Changing a nanobody against a Corynebacterium GyrI-like protein

The target is a GyrI-like small molecule binding domain-containing protein from Corynebacterium.

Target sequence: MLEFVEVPQRYVVGVRRQVSAEELSDLHEHAFNETAEVLAQAQAQPGTSCCYFFAATPQVDLLAGFEVPVEQVAQVQEAATARGLAIHRFPPSAAAKAVHNDSYESLPDARQAFTAEVAQVPSEHPDGALAPISWEEYVSAPSDDDPSAGYVTELYRSLP

Starting nanobody binder, numbered sequentially along the chain: EVQLVESGGGVVQPGGSLRLSCAASGFTFSDAWMYWYRQAAGIERELIASIAPNGDTNYVDSVKGRFTISRDNSENTMYLQMNSLRAEDTGLYYCAAKVKVRSGPVLLFRDYWGQGTLVTVSS

Predicted starting complex, target first:
């Protein structure tokens, strides 16, 4: 079921790459590990774990990493630049949202269904609108330390 | 199961001292960011001090110089030493943790909270 929300301005630190679909899994693991290390060295509070998708063709163009508080962006920027990471500002936006409560293996099918459902939503700005961006936020997952935690992955798509 | 248990709250006169403890279990304590929040009646919970995994600390201006956050990774315990207490320090004090969670290729940080310990500064 689609939910419609307003999302605030956000800053994301992470690895920005254009890769093939086959490279995606290895890139995710690398991106989160590298970015978490940079945030720890910068003494920045890691925010929401996320992945932003800017394009799907000819290659997947994505940013994977963590939100950071606006007041810590400057302190993170030096460490991020030194390690070749990107910092991206996302403006406030209307967005469609769905929640996925199953494992990451089912996430590609969930994305496809979500994208198809959002495509039925009328655009407020059919001409001249900014290209929509899709992203996901990894809110909760089971781990060795907490195996009873459930999966919560939030899927978002900006609305023009 | 992740647990954070605060202790050390109580009633103290202005100018007095208290030491709060937060006993943690169910996660890798040495990798976590740890926090103290406080909530006065009718006010939103506010962050007052934080301590990073490497021991670096941060404080809000209203407690700087009076409160000291510390951690003992061998005992999985965080502390808040509160000196020169004032009436406005009265409130419910919460321990919080931002805990690293690895699940397959994904890494995320999850927030956990204690139940709080009451500090009352009154003559």
């Amino acid at each position: 079921m689609l939910e419609f929300v307003e999302v605030p301005q956000r800053y994301v630190v992470g690895v920005r790459r254009q890769v093939s679909a086959e490279e995606l899994s290895d890139l995710h693991e690398h991106a989160f590990n590298e970015t978490a290390e940079v945030l720890a060295q910068a003494q920045a509070q890691p925010g929401t774990s996320c992945c932003y998708f800017f394009a799907a063709t000819p290659q997947v163009d994505l940013l994977a990493g963590f939100e950071v508080p606006v007041e810590q962006v400057a302190q993170v920027q030096e460490a991020a630049t030194a390690r070749g990471l990107a910092i991206h500002r996302f403006p406030p936006s209307a967005a469609a949202k769905a929640v996925h409560n199953d494992s990451y293996e089912s996430l590609p099918d969930a994305r496809q269904a979500f994208t198809a459902e959002v495509a039925q939503v009328p655009s407020e700005h059919p001409d001249g609108a900014l290209a929509p961006i899709s992203w996901e936020e990894y809110v909760s997952a089971p781990s060795d330390d907490d195996p009873s935690a459930g999966y919560v992955t939030e899927l978002y798509r900006s609305l023009p | 199961e992740v647990q954070l248990v605060e202790s050390g709250g109580g009633v103290v006169q202005p100018g007095g001292s208290l030491r709060l403890s937060c006993a943690a279990s169910g996660f890798t304590f040495s990798d976590a960011w740890m926090y103290w929040y406080r909530q006065a009646a009718g006010i939103e919970r506010e962050l007052i001090a934080s301590i990073a995994p490497n021991g670096d600390t941060n404080y809000v201006d209203s407690v700087k110089g009076r409160f000291t956050i510390s951690r003992d990774n061998s005992e999985n315990t965080m502390y808040l030493q509160m000196n020169s207490l004032r009436a406005e320090d009265t409130g419910l004090y919460y321990c919080a943790a931002k805990v690293k969670v690895r699940s397959g290729p994904v890494l995320l940080f999850r927030d956990y909270w204690g139940q709080g310990t009451l500090v009352t500064v009154s003559s």

Every structure and every effect on binding described here is a computed prediction, not a measurement.

Problem. What does changing the binder's Asn54 to Gly, Ser103 to Gly and Val106 to Pro do to the strength of the complex?

Solution. It greatly weakens the predicted complex, so the starting design remains the incumbent, the best so far. Originally, Asn54 rests against target Gln43, Ser103 hydrogen-bonds to the backbone of target Pro142, and Val106 sits among target Phe32, Tyr104 and Tyr138. The mutant cannot be placed reliably. Glycine may loosen the loops and proline may distort CDR3, but their effects cannot be separated.

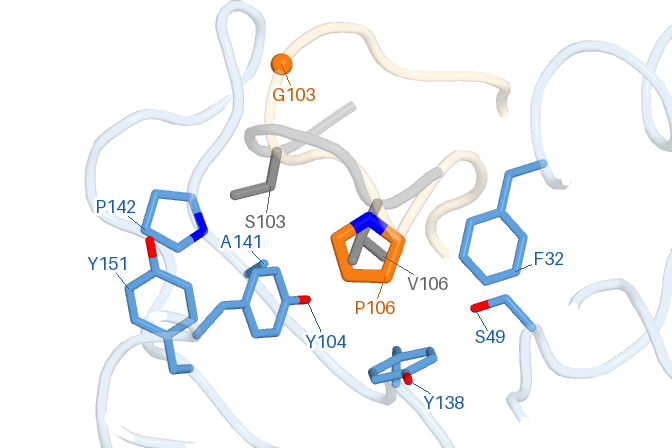
Val106 to Pro and Ser103 to Gly near target Phe32, Tyr104, Tyr138 and Pro142, with old side chains gray, new ones orange and target residues blue. These views use one predicted model apiece and draw its polar contacts as dashes; the text goes by what most predictions agree on, which may be fewer bonds.

Problem. How would you summarise the binding consequence of Val101 to Phe?

Solution. Predicted binding is about unaltered, and the incumbent stays. In CDR3, Val101 only grazes target Ala141 and Ser143. The larger ring lies against both, and binder Leu108 also reaches Ala141, but the added contact brings no clear benefit.

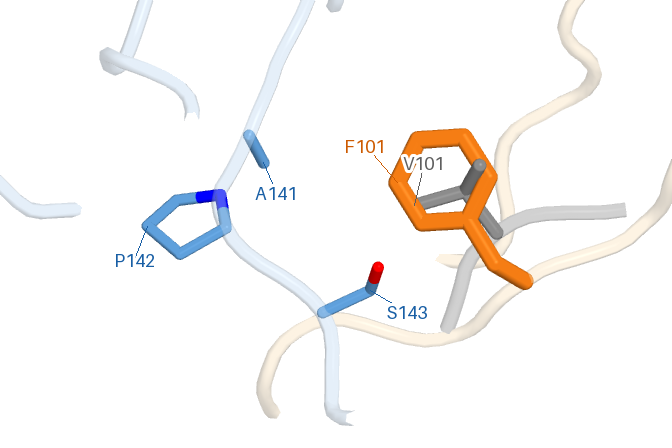
Val101 to Phe beside target Ala141, Pro142 and Ser143.

Problem. Would Leu108 to Ile be a gain or a loss for binding?

Solution. Neither, by prediction, so leucine stays. This CDR3 residue lies along target strand residues Tyr138 and Ser140. Isoleucine keeps both and adds Val139, suggesting that either hydrophobic shape fits.

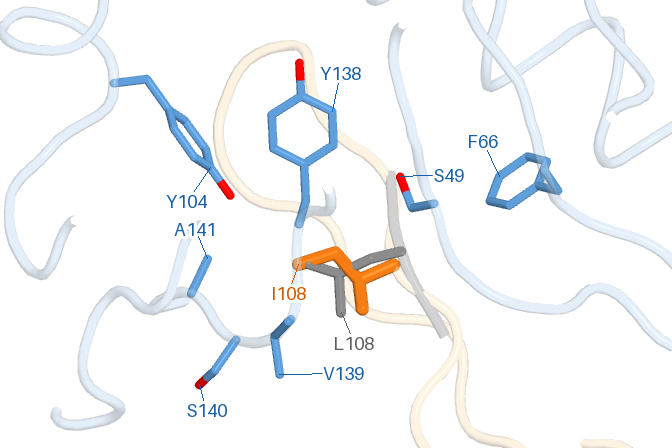
Leu108 to Ile beside target Tyr138, Val139 and Ser140.

Problem. What do Phe109 to Tyr, Arg110 to Trp and Tyr112 to Phe do to the strength of the complex?

Solution. They are predicted to weaken it greatly and are dropped. In the incumbent's CDR3, Phe109 nestles against target Ala36, Pro46 and Phe66, Arg110 hydrogen-bonds to target Ser140, and Tyr112 skims target Asp146. No dependable arrangement emerges for the mutant. A hydroxyl in a nonpolar patch or a bulky ring replacing arginine could be responsible.

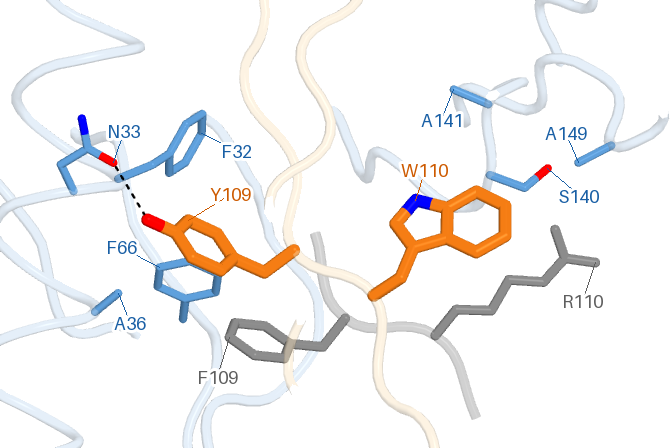
Arg110 to Trp and Phe109 to Tyr near target Phe32, Ala36, Phe66 and Ser140.

Problem. What is the binding consequence of Ser103 to Ala, Phe109 to Pro and Arg110 to Leu?

Solution. Predicted binding is reduced, and the incumbent stays. The binder docks differently: residue 103 trades its bond to target Pro142 for contact with Phe32 and Phe66, while residue 110 leaves target Ser140 for Ala36, Ala40 and Pro46. Pro109 has no lasting contact. The new nonpolar side chains seem to cover the patch that Phe109 vacates without making up for the losses.

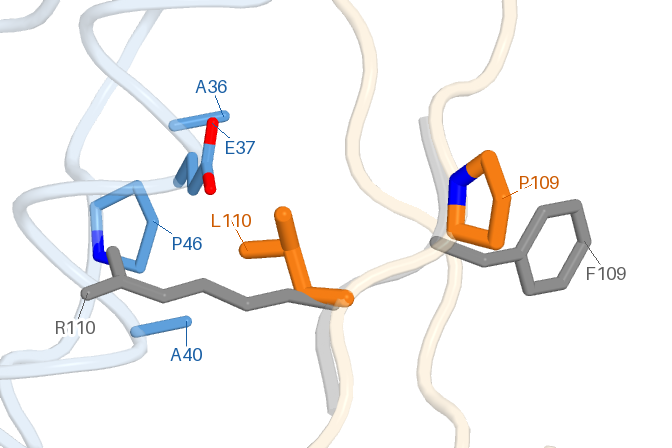
Arg110 to Leu and Phe109 to Pro near target Ala36, Ala40 and Pro46, with the old binder overlaid on the new pose.

Problem. Would Tyr112 to Leu be a gain or a loss for binding?

Solution. A predicted gain, and this mutant becomes the incumbent. Tyr112, at the end of CDR3, hardly reaches target Asp146, and leucine makes no consistent contact. However, binder Arg110 exchanges its hydrogen bond to target Ser140 for a salt bridge with Asp146, and binder Lys98 gains a hydrogen bond to the backbone of target Pro46. Removing the ring may give the opposite charges room to pair.

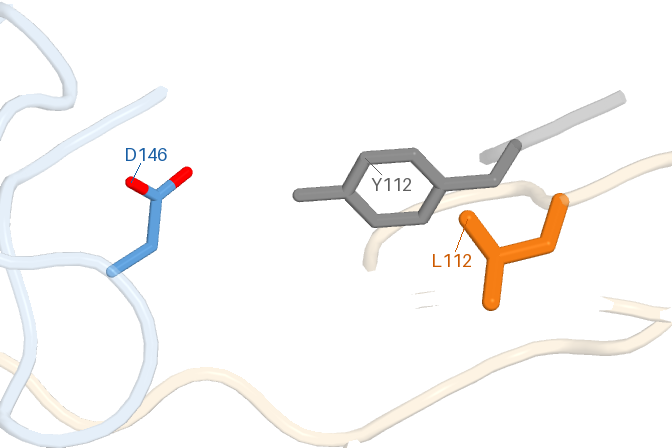
Tyr112 to Leu near target Asp146.

Problem. What do Trp33 to Phe, Tyr35 to Thr and Thr57 to Lys do to the strength of the complex?

Solution. They strengthen the modelled complex, and all are carried forward. In CDR1, Phe33 keeps target Ala40 and Pro46 but gives up tryptophan's contact with Leu39 and hydrogen bond to the Ala44 backbone. Thr35 hydrogen-bonds to target Gln45, where tyrosine simply rested. Residue 57 in CDR2 still only brushes target Gln43.

Elsewhere, binder Thr28 gains backbone and side-chain hydrogen bonds to target Asp145, and binder Ala52 meets target Ala40, though binder Asp56 loses its bond to target Gln43. Smaller CDR1 side chains may let the surfaces settle closer.

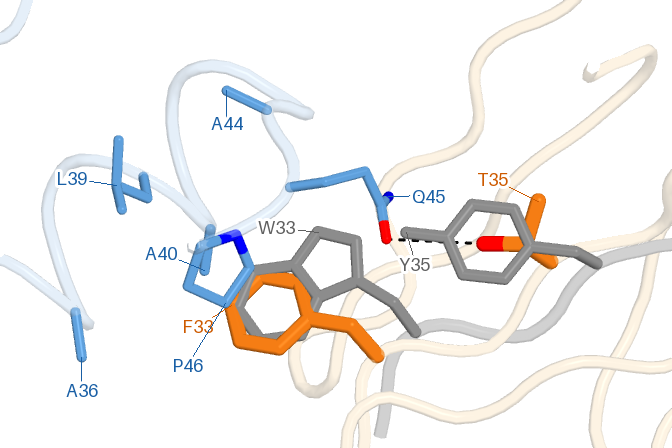
Trp33 to Phe and Tyr35 to Thr near target Ala40, Ala44, Gln45 and Pro46.

Problem. How would you summarise the effect of Val106 to Tyr on binding?

Solution. Computed binding is much the same, so valine stays. Tyrosine keeps this CDR3 position's aromatic partners, target Phe32, Tyr104 and Tyr138, and also touches and hydrogen-bonds to His28. The site apparently has room for a ring without needing one.

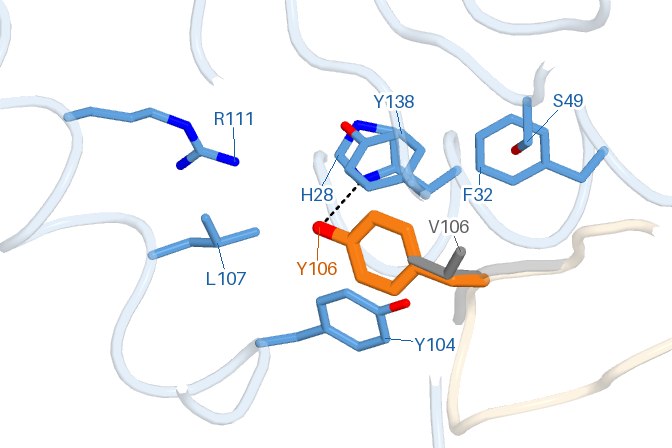
Val106 to Tyr among target His28, Phe32, Tyr104 and Tyr138.

Problem. Would Pro53 to His, Pro105 to Thr and Leu107 to Trp be a gain or a loss?

Solution. A large predicted loss, and none is kept. His53 in CDR2 makes fuller contact with target Ala40, but Thr105 loses proline's contact with target Ser25 and its backbone bond to Glu29. Trp107 retains target Phe32 and a backbone bond to Ser49 while losing Phe66. Binder Thr28 and Ala52 lose their contacts too. Despite a new salt bridge from binder Arg102 to target Glu29, added bulk or altered loop shape seems to spoil the fit.

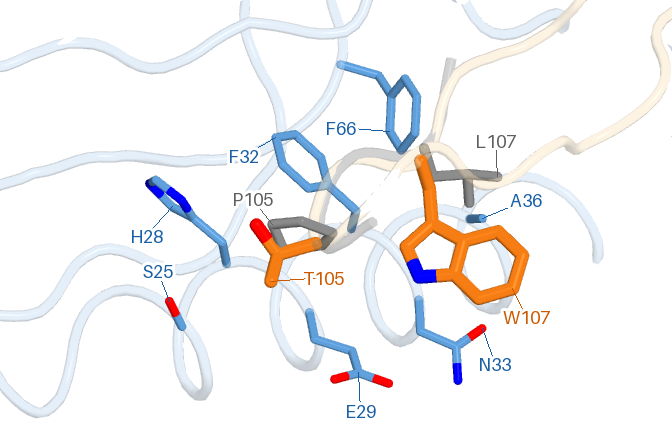
Leu107 to Trp and Pro105 to Thr near target Ser25, Glu29, Phe32 and Phe66.

Problem. What do Phe33 to Ile, Val101 to Leu and Arg110 to Leu do to the strength of the complex?

Solution. They sharply weaken it in the prediction and are discarded. In the incumbent, Phe33 covers target Ala40 and Pro46, Val101 skirts target Ala141 through Ser143, and Arg110 pairs with target Asp146. The mutant has no trustworthy placement. Leucine cannot form that salt bridge, which may matter, but no single change can be blamed.

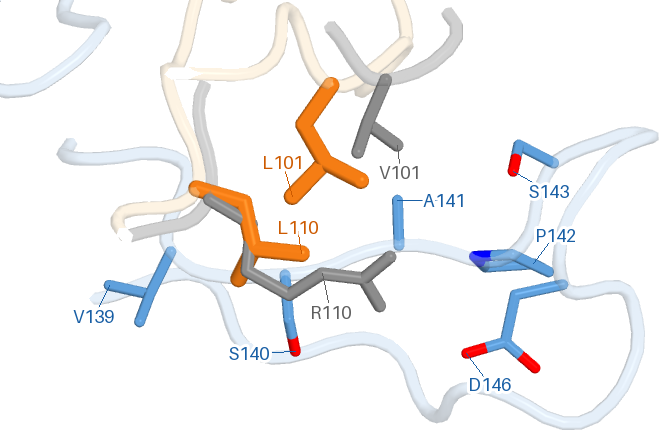
Arg110 to Leu and Val101 to Leu near target Ser140, Ser143 and Asp146, with the mutant overlaid on the incumbent's pose.

Problem. What is the binding consequence of Asn58 to Gln, Arg102 to Glu and Ser103 to Tyr?

Solution. Reduced binding is predicted, so the incumbent stands. Gln58 in CDR2 reaches further than asparagine, meeting target Gln43 and hydrogen-bonding to Gln75. Tyr103 lies against target Tyr104, Pro142 and Tyr151 but lacks serine's bond to Pro142. Glu102 loses arginine's bond to target Asn33, and binder Thr28 loses its side-chain bond to target Asp145. These lost hydrogen bonds may outweigh the new contacts.

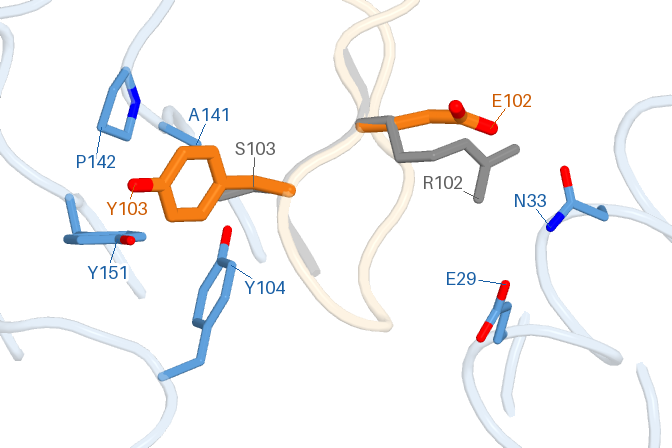
Ser103 to Tyr and Arg102 to Glu near target Asn33, Tyr104, Pro142 and Tyr151.

Problem. Would Phe33 to Trp be a gain or a loss for binding?

Solution. A predicted loss, so Phe33 stays. Tryptophan spreads beyond target Ala40 and Pro46 onto Gln43, Ala44 and Gln45. Yet binder Ala52 leaves Ala40, and binder Thr28 loses its backbone bond to target Asp145. The larger ring may prop the surfaces apart. This reversal isolates position 33 and favors phenylalanine in the present setting.

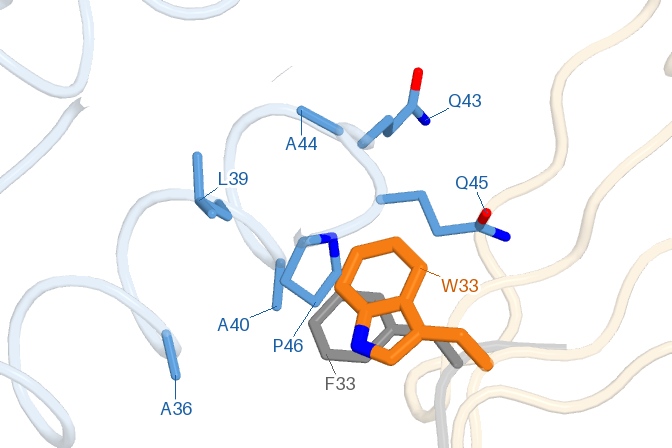
Phe33 to Trp beside target Ala40, Gln43, Ala44, Gln45 and Pro46.

Problem. What does Val101 to Phe do to the strength of the current incumbent's complex?

Solution. It greatly weakens the modelled complex, and valine stays. Where valine skims target Ala141 through Ser143, the ring presses on Ser143, while binder Thr28 and Ala52 lose hold of target Asp145 and Ala40, respectively. The same change is neutral in the starting design, so the newer fit perhaps leaves less room for bulk.

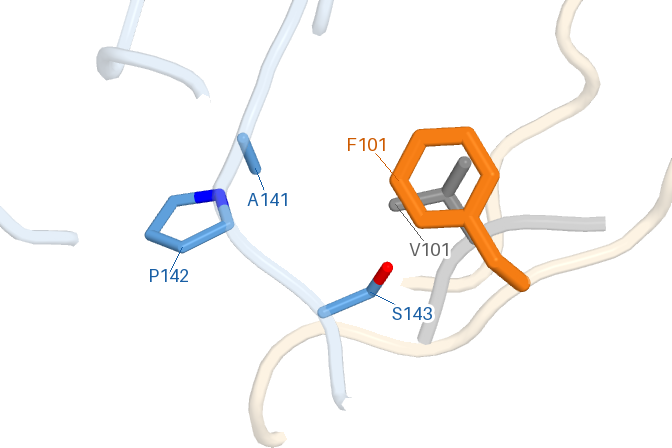
Val101 to Phe near target Ala141, Pro142 and Ser143.

Problem. How would you summarise the binding consequence of Phe33 to Tyr?

Solution. Predicted binding is reduced, and the change is dropped. The ring keeps target Pro46 but trades Ala40 for Gln45. Binder Ala52 also loses Ala40, and binder Lys98 loses its packing and hydrogen bond with Pro46. The hydroxyl's added length and polarity may suit this nonpolar spot poorly.

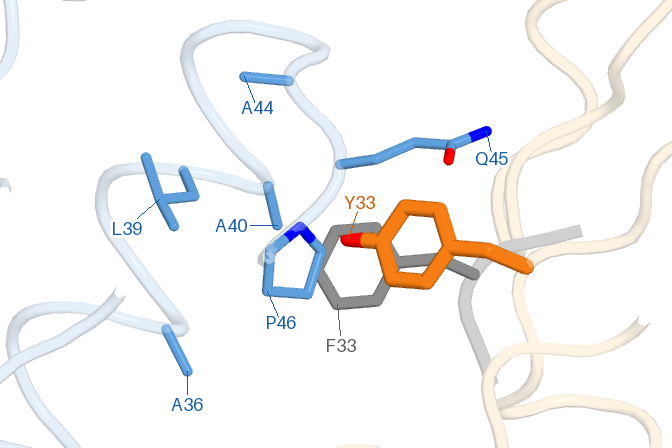
Phe33 to Tyr beside target Ala40, Gln45 and Pro46.

Problem. Would Pro105 to Glu be a gain or a loss for binding?

Solution. Neither is predicted, so proline stays. Proline touches target Ser25 and shares a backbone hydrogen bond with Glu29. Glutamate loses that bond but lies along the target helix at Ser25, His28 and Glu29, which may compensate.

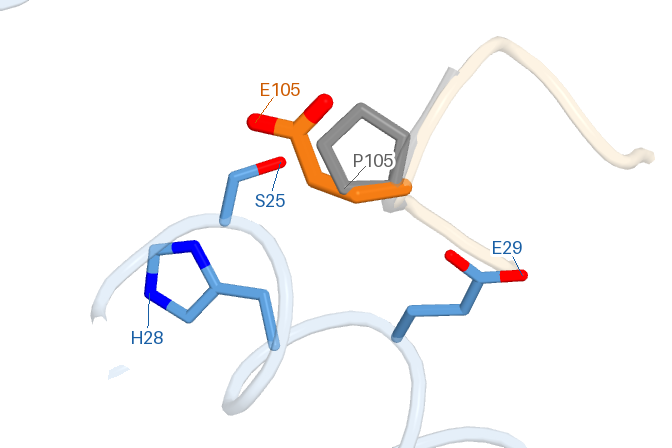
Pro105 to Glu beside target Ser25, His28 and Glu29.

Problem. What do Ser50 to Met, Asn54 to Asp and Ser103 to His do to the strength of the complex?

Solution. Nothing notable in the prediction, and the incumbent stays. In CDR2, Met50 turns a glancing contact into packing against target Gln43, Ala44 and Gln45, while residue 54 remains peripheral. His103 preserves the bond to the target's Pro142 backbone, bonds to Tyr151, and rests against both as well as Tyr104 and Ala141. The contacts do not explain why no gain follows.

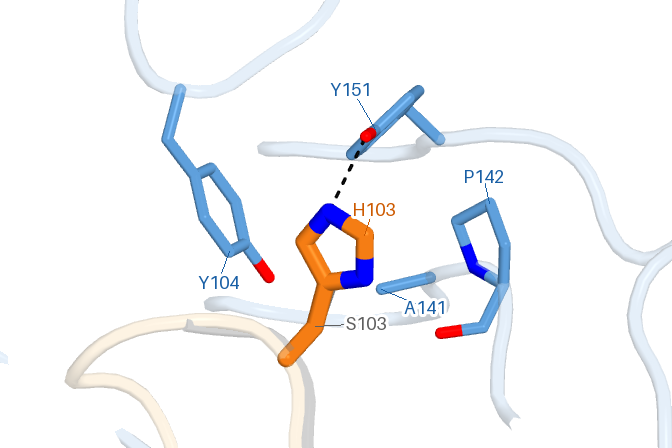
Ser103 to His among target Tyr104, Ala141, Pro142 and Tyr151.

The best design overall carries Trp33 to Phe, Tyr35 to Thr, Thr57 to Lys and Tyr112 to Leu. Its interface is confidently modelled, and its predicted binding is far better than the starting design's.

Final sequence: EVQLVESGGGVVQPGGSLRLSCAASGFTFSDAFMTWYRQAAGIERELIASIAPNGDKNYVDSVKGRFTISRDNSENTMYLQMNSLRAEDTGLYYCAAKVKVRSGPVLLFRDLWGQGTLVTVSS

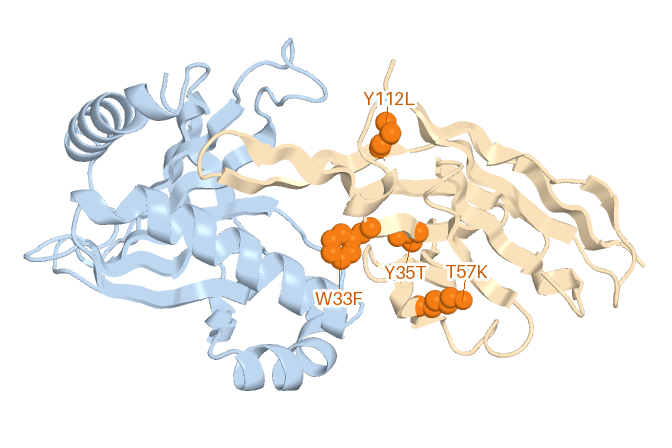
The whole final complex, with the target pale blue, the binder pale orange and side chains that differ from the start as orange spheres.

For this target, the predictions favor a hydrophobic CDR3 core: Val106 among target Phe32, Tyr104 and Tyr138, Leu107 on target Phe32 and Phe66 with a backbone bond to Ser49, Leu108 along target Tyr138 through Ser140, and Phe109 on target Ala36, Pro46 and Phe66. The binder tolerates glutamate at 105, tyrosine at 106 or isoleucine at 108, without benefit.

Around that core, they favor polar links from binder Arg102 to target Asn33, from Ser103 and Lys98 to the backbones of target Pro142 and Pro46, and from Arg110 to target Asp146, apparently helped by leucine at binder position 112. In CDR1, they favor phenylalanine at 33 over target Ala40 and Pro46, with Thr35 bonding to target Gln45 and Thr28 to target Asp145.

In this design, the predictions argue against tryptophan or tyrosine at 33 and phenylalanine at 101. Replacing binder Leu107, Phe109 or Arg110 also looks risky, though that evidence comes only from combined changes. Above all, they disfavor extra bulk that gains local contact while pulling binder Thr28 or Ala52 off the target.